Student: The target is a peptidase S24/S26A/S26B/S26C domain-containing protein from Sphingomonadaceae.

Target sequence: MAAPFGLGDAERYFAIYIPGEAMEPRFRAGERVILDRIKPASINADVVVQLREDSGRSLWTIGRLSARNRSLIELMQYRDRVTSSIPHNKIKQIFPIIGMVDDDA

Starting nanobody: QVQLVESGGGLVQAGGSLRLSCVVSGSISSSSTMGWYRQAPGKQRELVAAIITPGRKAYVDSVKGRFTISKDNAKKTVYLQMNSLKPEDTADYFCNLNRRLNNTDNVWGQGTQVTVSS

The two are predicted to dock like this:
């Protein structure tokens, strides 16, 4: 995960590069998105999910939060319309995508 | 010591425009990030836009395409041009300067109120 930008409130906001093509056409690989550490994710928001790992490795995934119930969430990835279910006990934190960083030449 | 003074807020009808100004007194390093935040009553202060470098700007999705952040180094002034204003843009708008690469050296202005009527 990329280092935080100096956005004035780096404890709340940070940015990552989109890894790969799974979220196309909404997000292209290499685009830089802004994540919010505090704002709750809403249904139909685009999110990044940090998973709990017993092995000590952190895994991350991305998708549209298409469903949430007491047992799990569902994420949809746009390119192939793949949906996956993630039990709540496997989730460390959900970060809504709230904006983008624009780069000029 | 660095101080920030915002101006340009006011009452405007939906669809209108305002230009906010933030005048900086004191020294600004080239590594400083400047930005605009807003806070509606009873809500947490949230990011609106930032200038990270002259060629790198950040916008939240709710304002992208409507708001433009810019900087005039000669006047030590950061601007927020707000077009196509909506009632949900109603808030106190604060200028911020972060003088370091971390979150521990922030300077805030006193804010300027923007009210957008329907």
């Amino acid at each position: 995960m990329a280092a935080p930008f100096g956005l004035g409130d780096a404890e709340r906001y940070f940015a990552i590069y989109i890894p790969g093509e799974a979220m196309e056409p909404r997000f292209r690989a290499g685009e830089r998105v802004i994540l919010d550490r505090i704002k709750p994710a809403s249904i139909n928001a685009d999110v990044v999910v940090q998973l709990r790992e017993d092995s000590g490795r952190s895994l991350w995934t991305i998708g549209r939060l298409s469903a949430r119930n007491r047992s799990l969430i569902e994420l949809m990835q746009y390119r192939d319309r793949v949906t996956s279910s993630i039990p709540h006990n496997k989730i460390k934190q959900i970060f809504p995508i709230i904006g983008m960083v624009d780069d000029d030449a | 010591q660095v101080q920030l003074v915002e101006s340009g807020g006011g009452l405007v009808q939906a669809g209108g425009s305002l230009r906010l100004s933030c005048v900086v007194s004191g020294s600004i390093s080239s590594s400083s990030t400047m930005g605009w935040y807003r806070q509606a009553p009873g809500k947490q202060r949230e990011l609106v836009a930032a200038i990270i470098t002259p060629g790198r700007k950040a916008y939240v999705d709710s304002v992208k395409g409507r708001f433009t952040i810019s900087k005039d180094n000669a006047k030590k002034t950061v601007y927020l041009q707000m077009n196509s204003l909506k009632p949900e843009d109603t808030a106190d708008y604060f200028c911020n300067l972060n003088r370091r690469l971390n979150n521990t050296d922030n300077v805030w202005g006193q804010g300027t109120q923007v009210t957008v009527s329907s």

Tutor: All structures and binding outcomes here are computed predictions, not measurements.

Student: Numbering each chain sequentially, what does editing the binder's Arg100 to Lys do in CDR3?

Tutor: It is predicted to be neutral, so the starting nanobody remains the working design. Arginine has no stable contact with the target, and lysine, also positive, only grazes target Gly6. Binder Thr33 stops packing against that glycine.

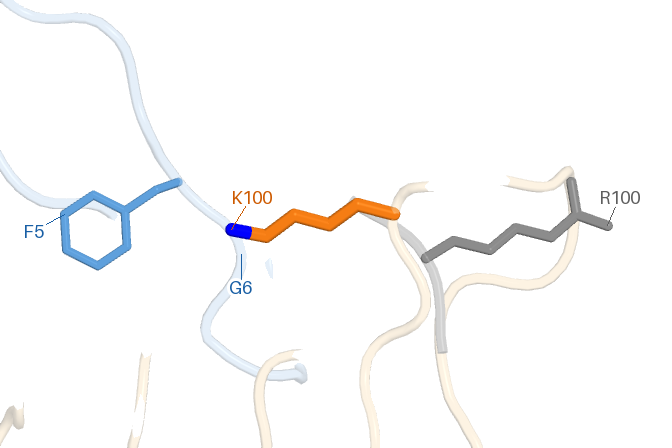
Arg100 to Lys near target Phe5 and Gly6, with the old side chain gray, the new one orange and target residues blue. Dashes in these pictures mark polar contacts in a single prediction; the text follows the consensus of the predictions, so the two can differ.

Student: What about Ala58 to His in CDR2?

Tutor: Predicted affinity falls sharply, and alanine stays. It lightly touches target Leu7, Ile34, Met100 and Val101, whereas the histidine variant cannot be placed reliably on the target. This hydrophobic spot probably lacks room for a bulky, polar ring.

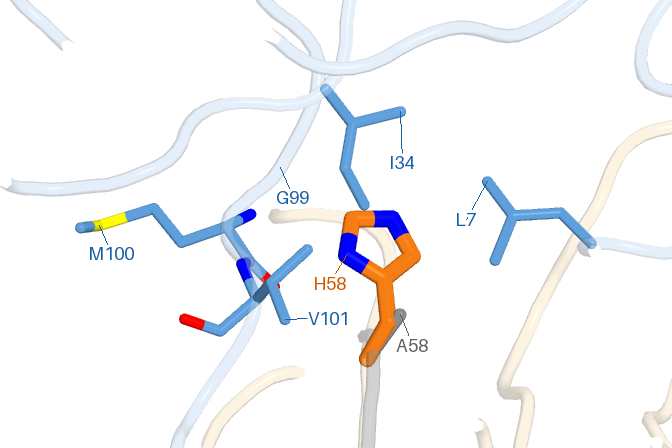
Ala58 to His, overlaid on the earlier pose, with target Leu7, Ile34, Met100 and Val101.

Student: And Pro54 to Gly in the same loop?

Tutor: This variant comes out ahead in the prediction and becomes the working design. Proline only brushes target Asp104, and glycine makes no lasting contact. Binder Gly55 loses its backbone hydrogen bond to target Asp104, binder Arg56 its packing with target Val101, and binder Lys64 its salt bridge to target Asp102. These losses don't explain the gain; perhaps glycine lets the loop relax.

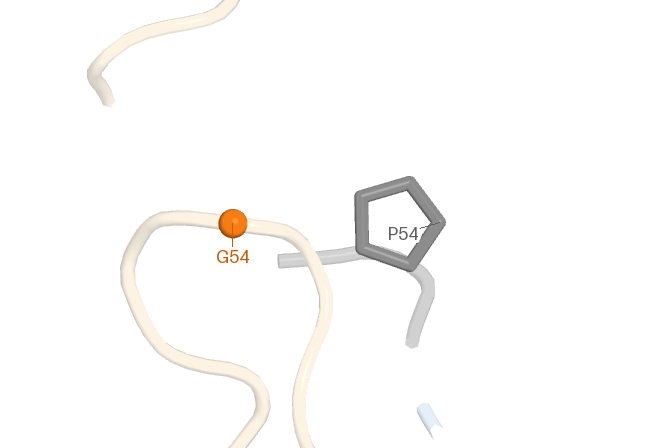
Pro54 to Gly, with the old binder overlaid on the new pose.

Student: How does Arg100 to Lys fare with Gly54 in place?

Tutor: Predicted affinity is about the same, and the edit is left out. Neither side chain keeps in contact with the target.

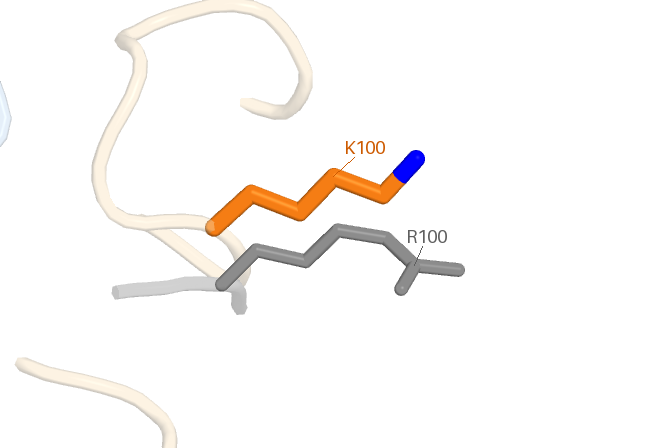
Arg100 to Lys, with no target residue close enough to draw.

Student: Suppose Ile52 to Leu and Gly55 to Ile in CDR2 come with Asn106 to Ser in CDR3?

Tutor: That variant scores below the working design and is dropped. Ile52 rests against target Phe5, Leu7 and Val101, while leucine keeps only Phe5 and Val101. The shorter serine loses Asn106's hydrogen bond to the backbone of target Gly8. Position 55 has no stable contact either way. No single edit can be blamed.

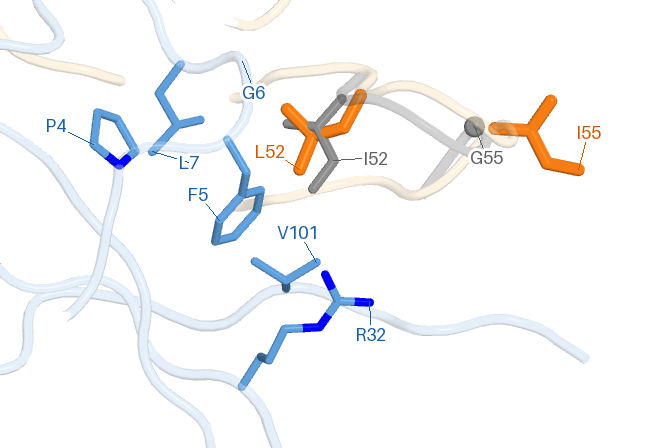
Ile52 to Leu and Gly55 to Ile, with target Phe5, Leu7, Arg32 and Val101.

Student: What does Thr53 to Pro do in CDR2?

Tutor: Predicted affinity rises, and Pro53 joins the working design. Threonine only skims target Phe5, but proline packs against it, a suitable pairing of nonpolar rings. Binder Arg45 gains a salt bridge to target Asp9, and binder Asn98 settles against target Gly6 and Leu7. In exchange, binder Tyr37 lets go of target Asp9, and binder Asp61 loses its salt bridge to target Arg26.

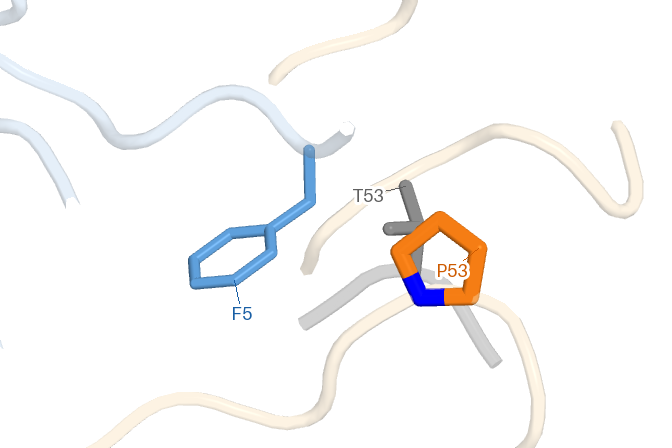
Thr53 to Pro beside target Phe5.

Student: What about Ile52 to Leu by itself?

Tutor: It is predicted to be deleterious, so isoleucine stays. Here isoleucine lies against target Phe5 and Val101, while leucine meets target Leu7 instead. Binder Thr33 and Tyr37 lose hydrogen bonds to the backbone of target Gly6 and Gly8, and binder Arg45 loses its salt bridge, although Tyr37 regains target Asp9. Moving the side chain's branch point may disturb the fit.

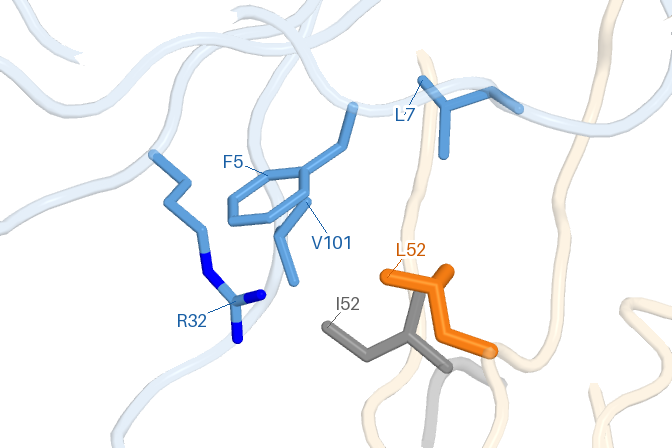
Ile52 to Leu among target Phe5, Leu7, Arg32 and Val101.

Student: And Pro53 to Gly?

Tutor: Predicted affinity is much lower, so proline is kept. Glycine gives up the packing against target Phe5. Binder Asn98 also loses its packing with target Gly6 and Leu7, and binder Trp108 with target Gly8, despite new hydrogen bonds nearby. Since proline outscores both threonine and glycine, its nonpolar ring, its rigidity or both probably help.

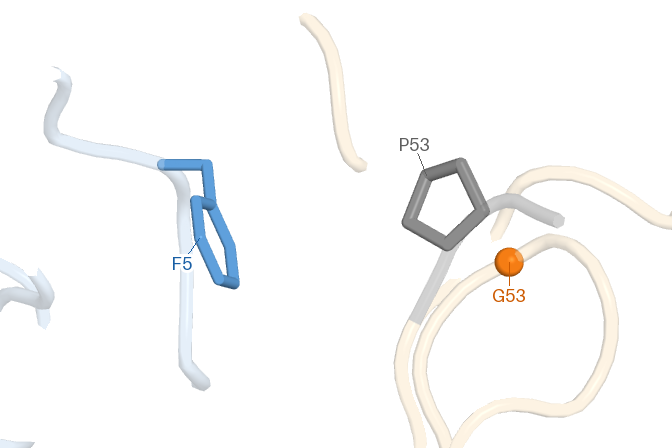
Pro53 to Gly beside target Phe5.

Student: What happens with Arg56 to Met in CDR2?

Tutor: The variant comes out far behind in the prediction and is discarded. Arginine forms a salt bridge with target Asp103 and lies against target Val101 and Asp104, though close to the target's positive Arg32. Methionine packs with Arg32 and Val101 but loses both aspartates, and binder Arg45 loses its salt bridge too. Reaching the target's acidic tail seems to matter more than relieving the repulsion.

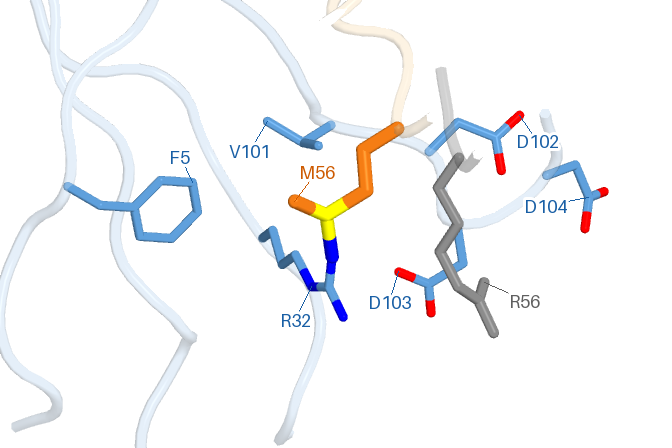
Arg56 to Met, with target Arg32, Val101, Asp103 and Asp104.

Student: How about Ile52 to Leu with two CDR3 edits, Asn98 to Tyr and Asp105 to Leu?

Tutor: Together they are predicted to be neutral, and none is adopted. Leu52 keeps the contacts with target Phe5 and Val101. The larger Tyr98 extends the packing from target Gly6 and Leu7 to Gly8, but loses asparagine's hydrogen bond to the Leu7 backbone. Binder position 105 has no lasting contact either way. The CDR3 edits might offset a cost of leucine, but their effects can't be separated.

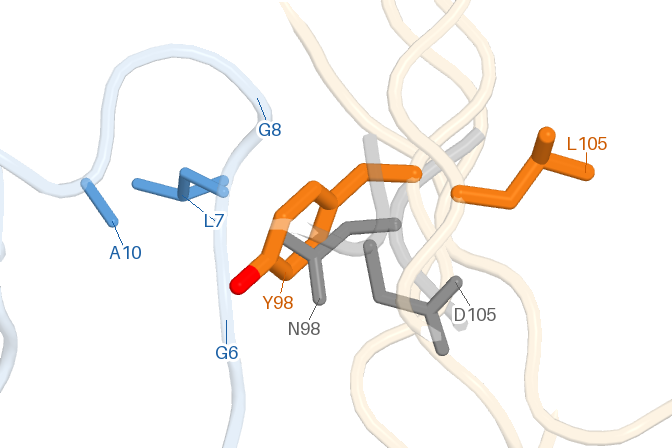
Asn98 to Tyr and Asp105 to Leu, with target Gly6, Leu7, Gly8 and Ala10.

Student: And Lys57 to Asp in CDR2, with Asn98 to Thr and Asn103 to Met in CDR3?

Tutor: Predicted affinity falls steeply, and the working design stands. In it, Lys57 pairs backbone to backbone with target Asp102, Asn98 hydrogen-bonds to the backbone of target Leu7, and Asn103 grazes target Ala10 and Glu11. The variant has no trustworthy modelled placement. An aspartate near the acidic tail could be repelled, but any of these edits may contribute.

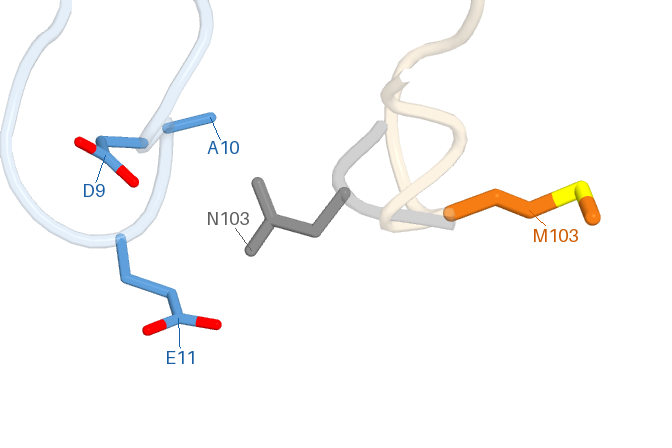
Asn103 to Met, overlaid on the earlier pose, with target Asp9, Ala10 and Glu11.

Student: What about Arg100 to Lys, Asn103 to Asp and Asn106 to Asp, all in CDR3?

Tutor: This variant scores above the working design and replaces it. All three positions touch the target only lightly, before and after. Lys100 stays by target Gly6, Asp103 keeps target Ala10 but not Glu11, and Asp106 keeps target Gly8 and Asp9 but not Leu7. Binder Pro53 eases away from target Phe5. The contacts don't account for the gain, which belongs to the edits as a group.

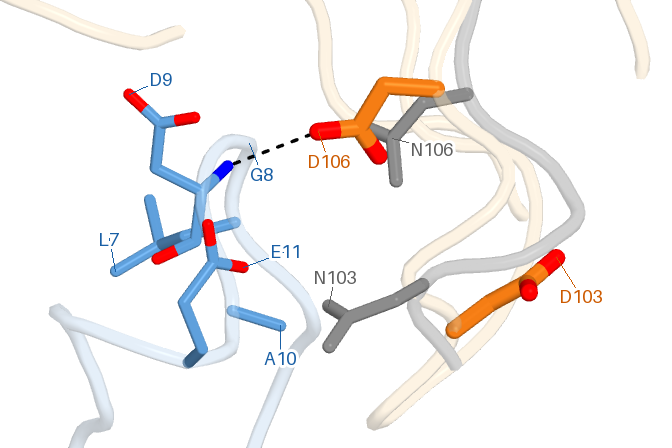
Asn103 to Asp and Asn106 to Asp, with target Leu7 through Glu11.

Student: What if CDR2 takes Ile52 to Leu, Pro53 to Thr and Arg56 to Val together?

Tutor: The combination is predicted to be strongly deleterious and is set aside. In the working design, Ile52 packs against target Phe5 and Val101, and Pro53 brushes Phe5. Binder Arg56 now hydrogen-bonds to the backbone of target Asp104 and lies against it and Ala105. The variant yields no reliable complex, so losing these contacts is only a plausible cause.

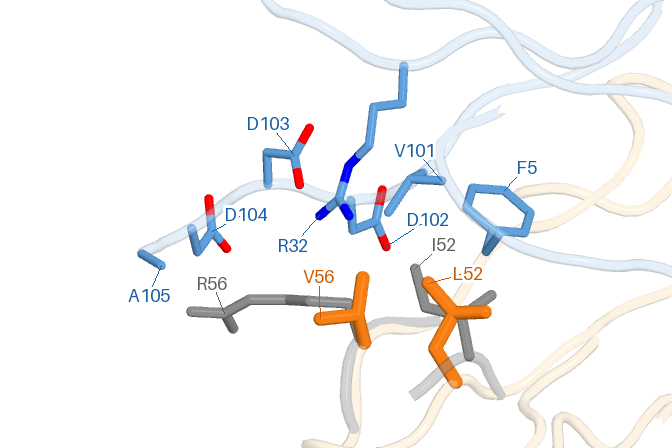
Arg56 to Val and Ile52 to Leu, overlaid on the earlier pose, with target Phe5, Arg32 and Val101 through Ala105.

Student: How does Ile52 to Val fare?

Tutor: It scores far below the working design, which keeps isoleucine. Valine still meets target Phe5 but loses target Val101. It branches like isoleucine yet is one carbon smaller, so it probably can't span both hydrophobic partners.

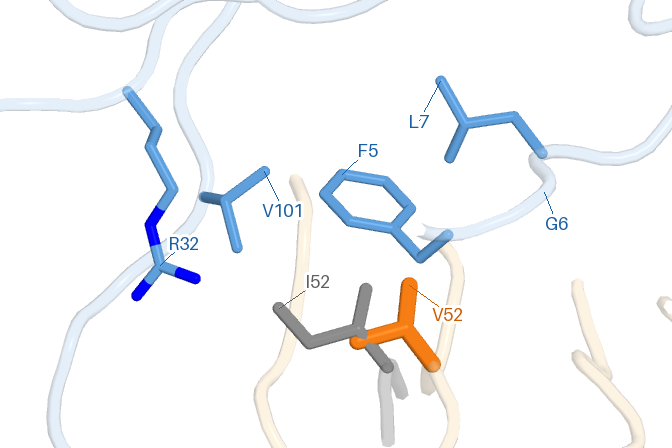
Ile52 to Val, with target Phe5, Leu7, Arg32 and Val101.

Student: And Leu101 to Asp in CDR3?

Tutor: Predicted affinity hardly changes, and leucine stays. Leucine rests against target Phe5, while aspartate has no stable partner. That particular hydrophobic contact apparently contributes little.

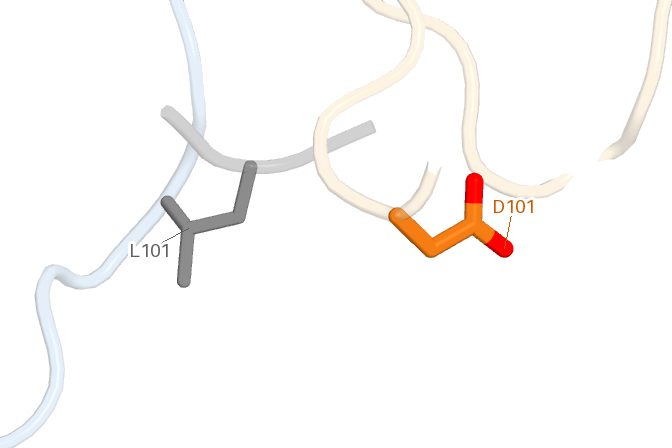
Leu101 to Asp, with the old binder overlaid on the new pose.

Student: What does Ile52 to Leu alone do in this working design?

Tutor: Predicted affinity is lower, so the edit isn't kept. Both residues pack against target Phe5 and Val101, so those contacts don't explain it. Binder Arg56 loses its packing with target Ala105 while binder Asp61 gains some with target Ile98, suggesting that leucine's shape shifts how the binder sits.

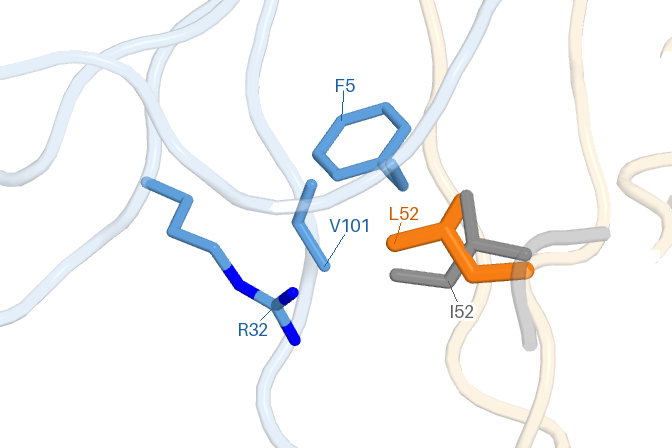
Ile52 to Leu, with target Phe5, Arg32 and Val101.

Student: And Arg56 to Tyr?

Tutor: That variant comes out far behind in the prediction, and arginine remains. Arginine holds target Asp104 and Ala105, whereas the tyrosine variant's placement is too uncertain to assign contacts. A rigid, neutral ring probably can't replace a long, positive hydrogen-bond donor beside this acidic tail.

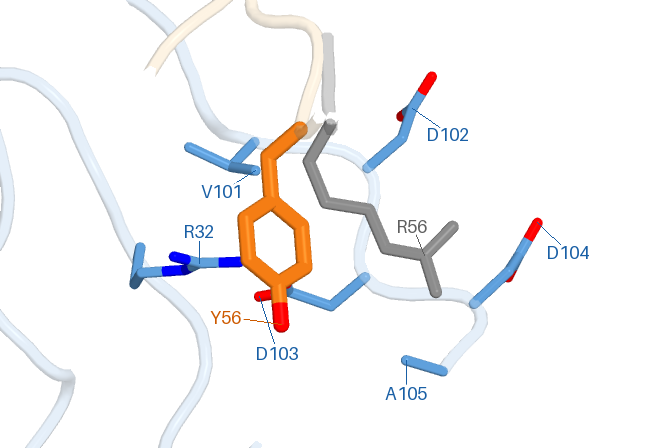
Arg56 to Tyr, overlaid on the earlier pose, with target Arg32 and Val101 through Ala105.

Student: Which design is best overall?

Tutor: The one carrying Thr53 to Pro, Pro54 to Gly, Arg100 to Lys, Asn103 to Asp and Asn106 to Asp. Its predicted affinity is far higher than the starting nanobody's, and its interface is modelled with confidence.

Final sequence: QVQLVESGGGLVQAGGSLRLSCVVSGSISSSSTMGWYRQAPGKQRELVAAIIPGGRKAYVDSVKGRFTISKDNAKKTVYLQMNSLKPEDTADYFCNLNRKLNDTDDVWGQGTQVTVSS

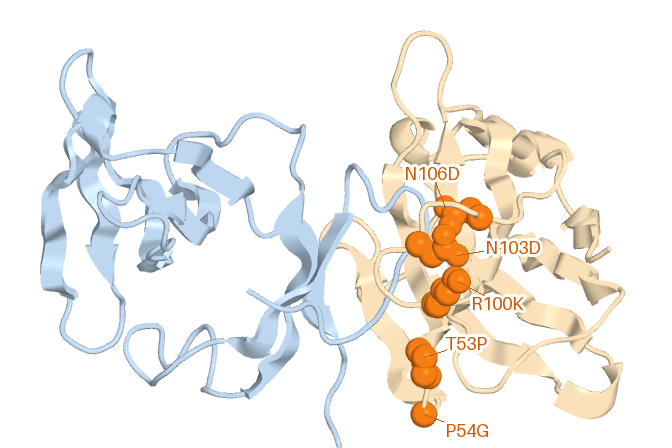
The whole final complex, with the target pale blue, the binder pale orange and side chains that differ from the start as orange spheres.

Student: So what does this target want from a binder?

Tutor: The predictions favor gripping two stretches of it. Near the target's N-terminus, binder Thr33, Asn98 and Tyr37 use polar side chains to hydrogen-bond to the backbone of target Gly6, Leu7 and Gly8, respectively. The binder's positive Arg45 pairs with target Asp9, and its hydrophobic Leu47 meets target Tyr13 and Ile34. Near the C-terminus, binder Lys57, Tyr59 and Asp61 bond backbone to backbone with target Asp102, Met100 and Ile98, and binder Lys64 adds a salt bridge to Asp102.

The clearest predicted preferences lie in CDR2: isoleucine at 52 to span target Phe5 and Val101, proline at 53, flexible glycine at 54, arginine at 56 for the acidic tail, and small alanine at 58. CDR3 tolerates lysine at 100 and aspartate at 101, while aspartates at 103 and 106 are supported only as a set with Lys100. The predictions favor avoiding leucine or valine at 52, glycine at 53, uncharged replacements such as methionine or tyrosine at 56, and a bulky residue like histidine at 58.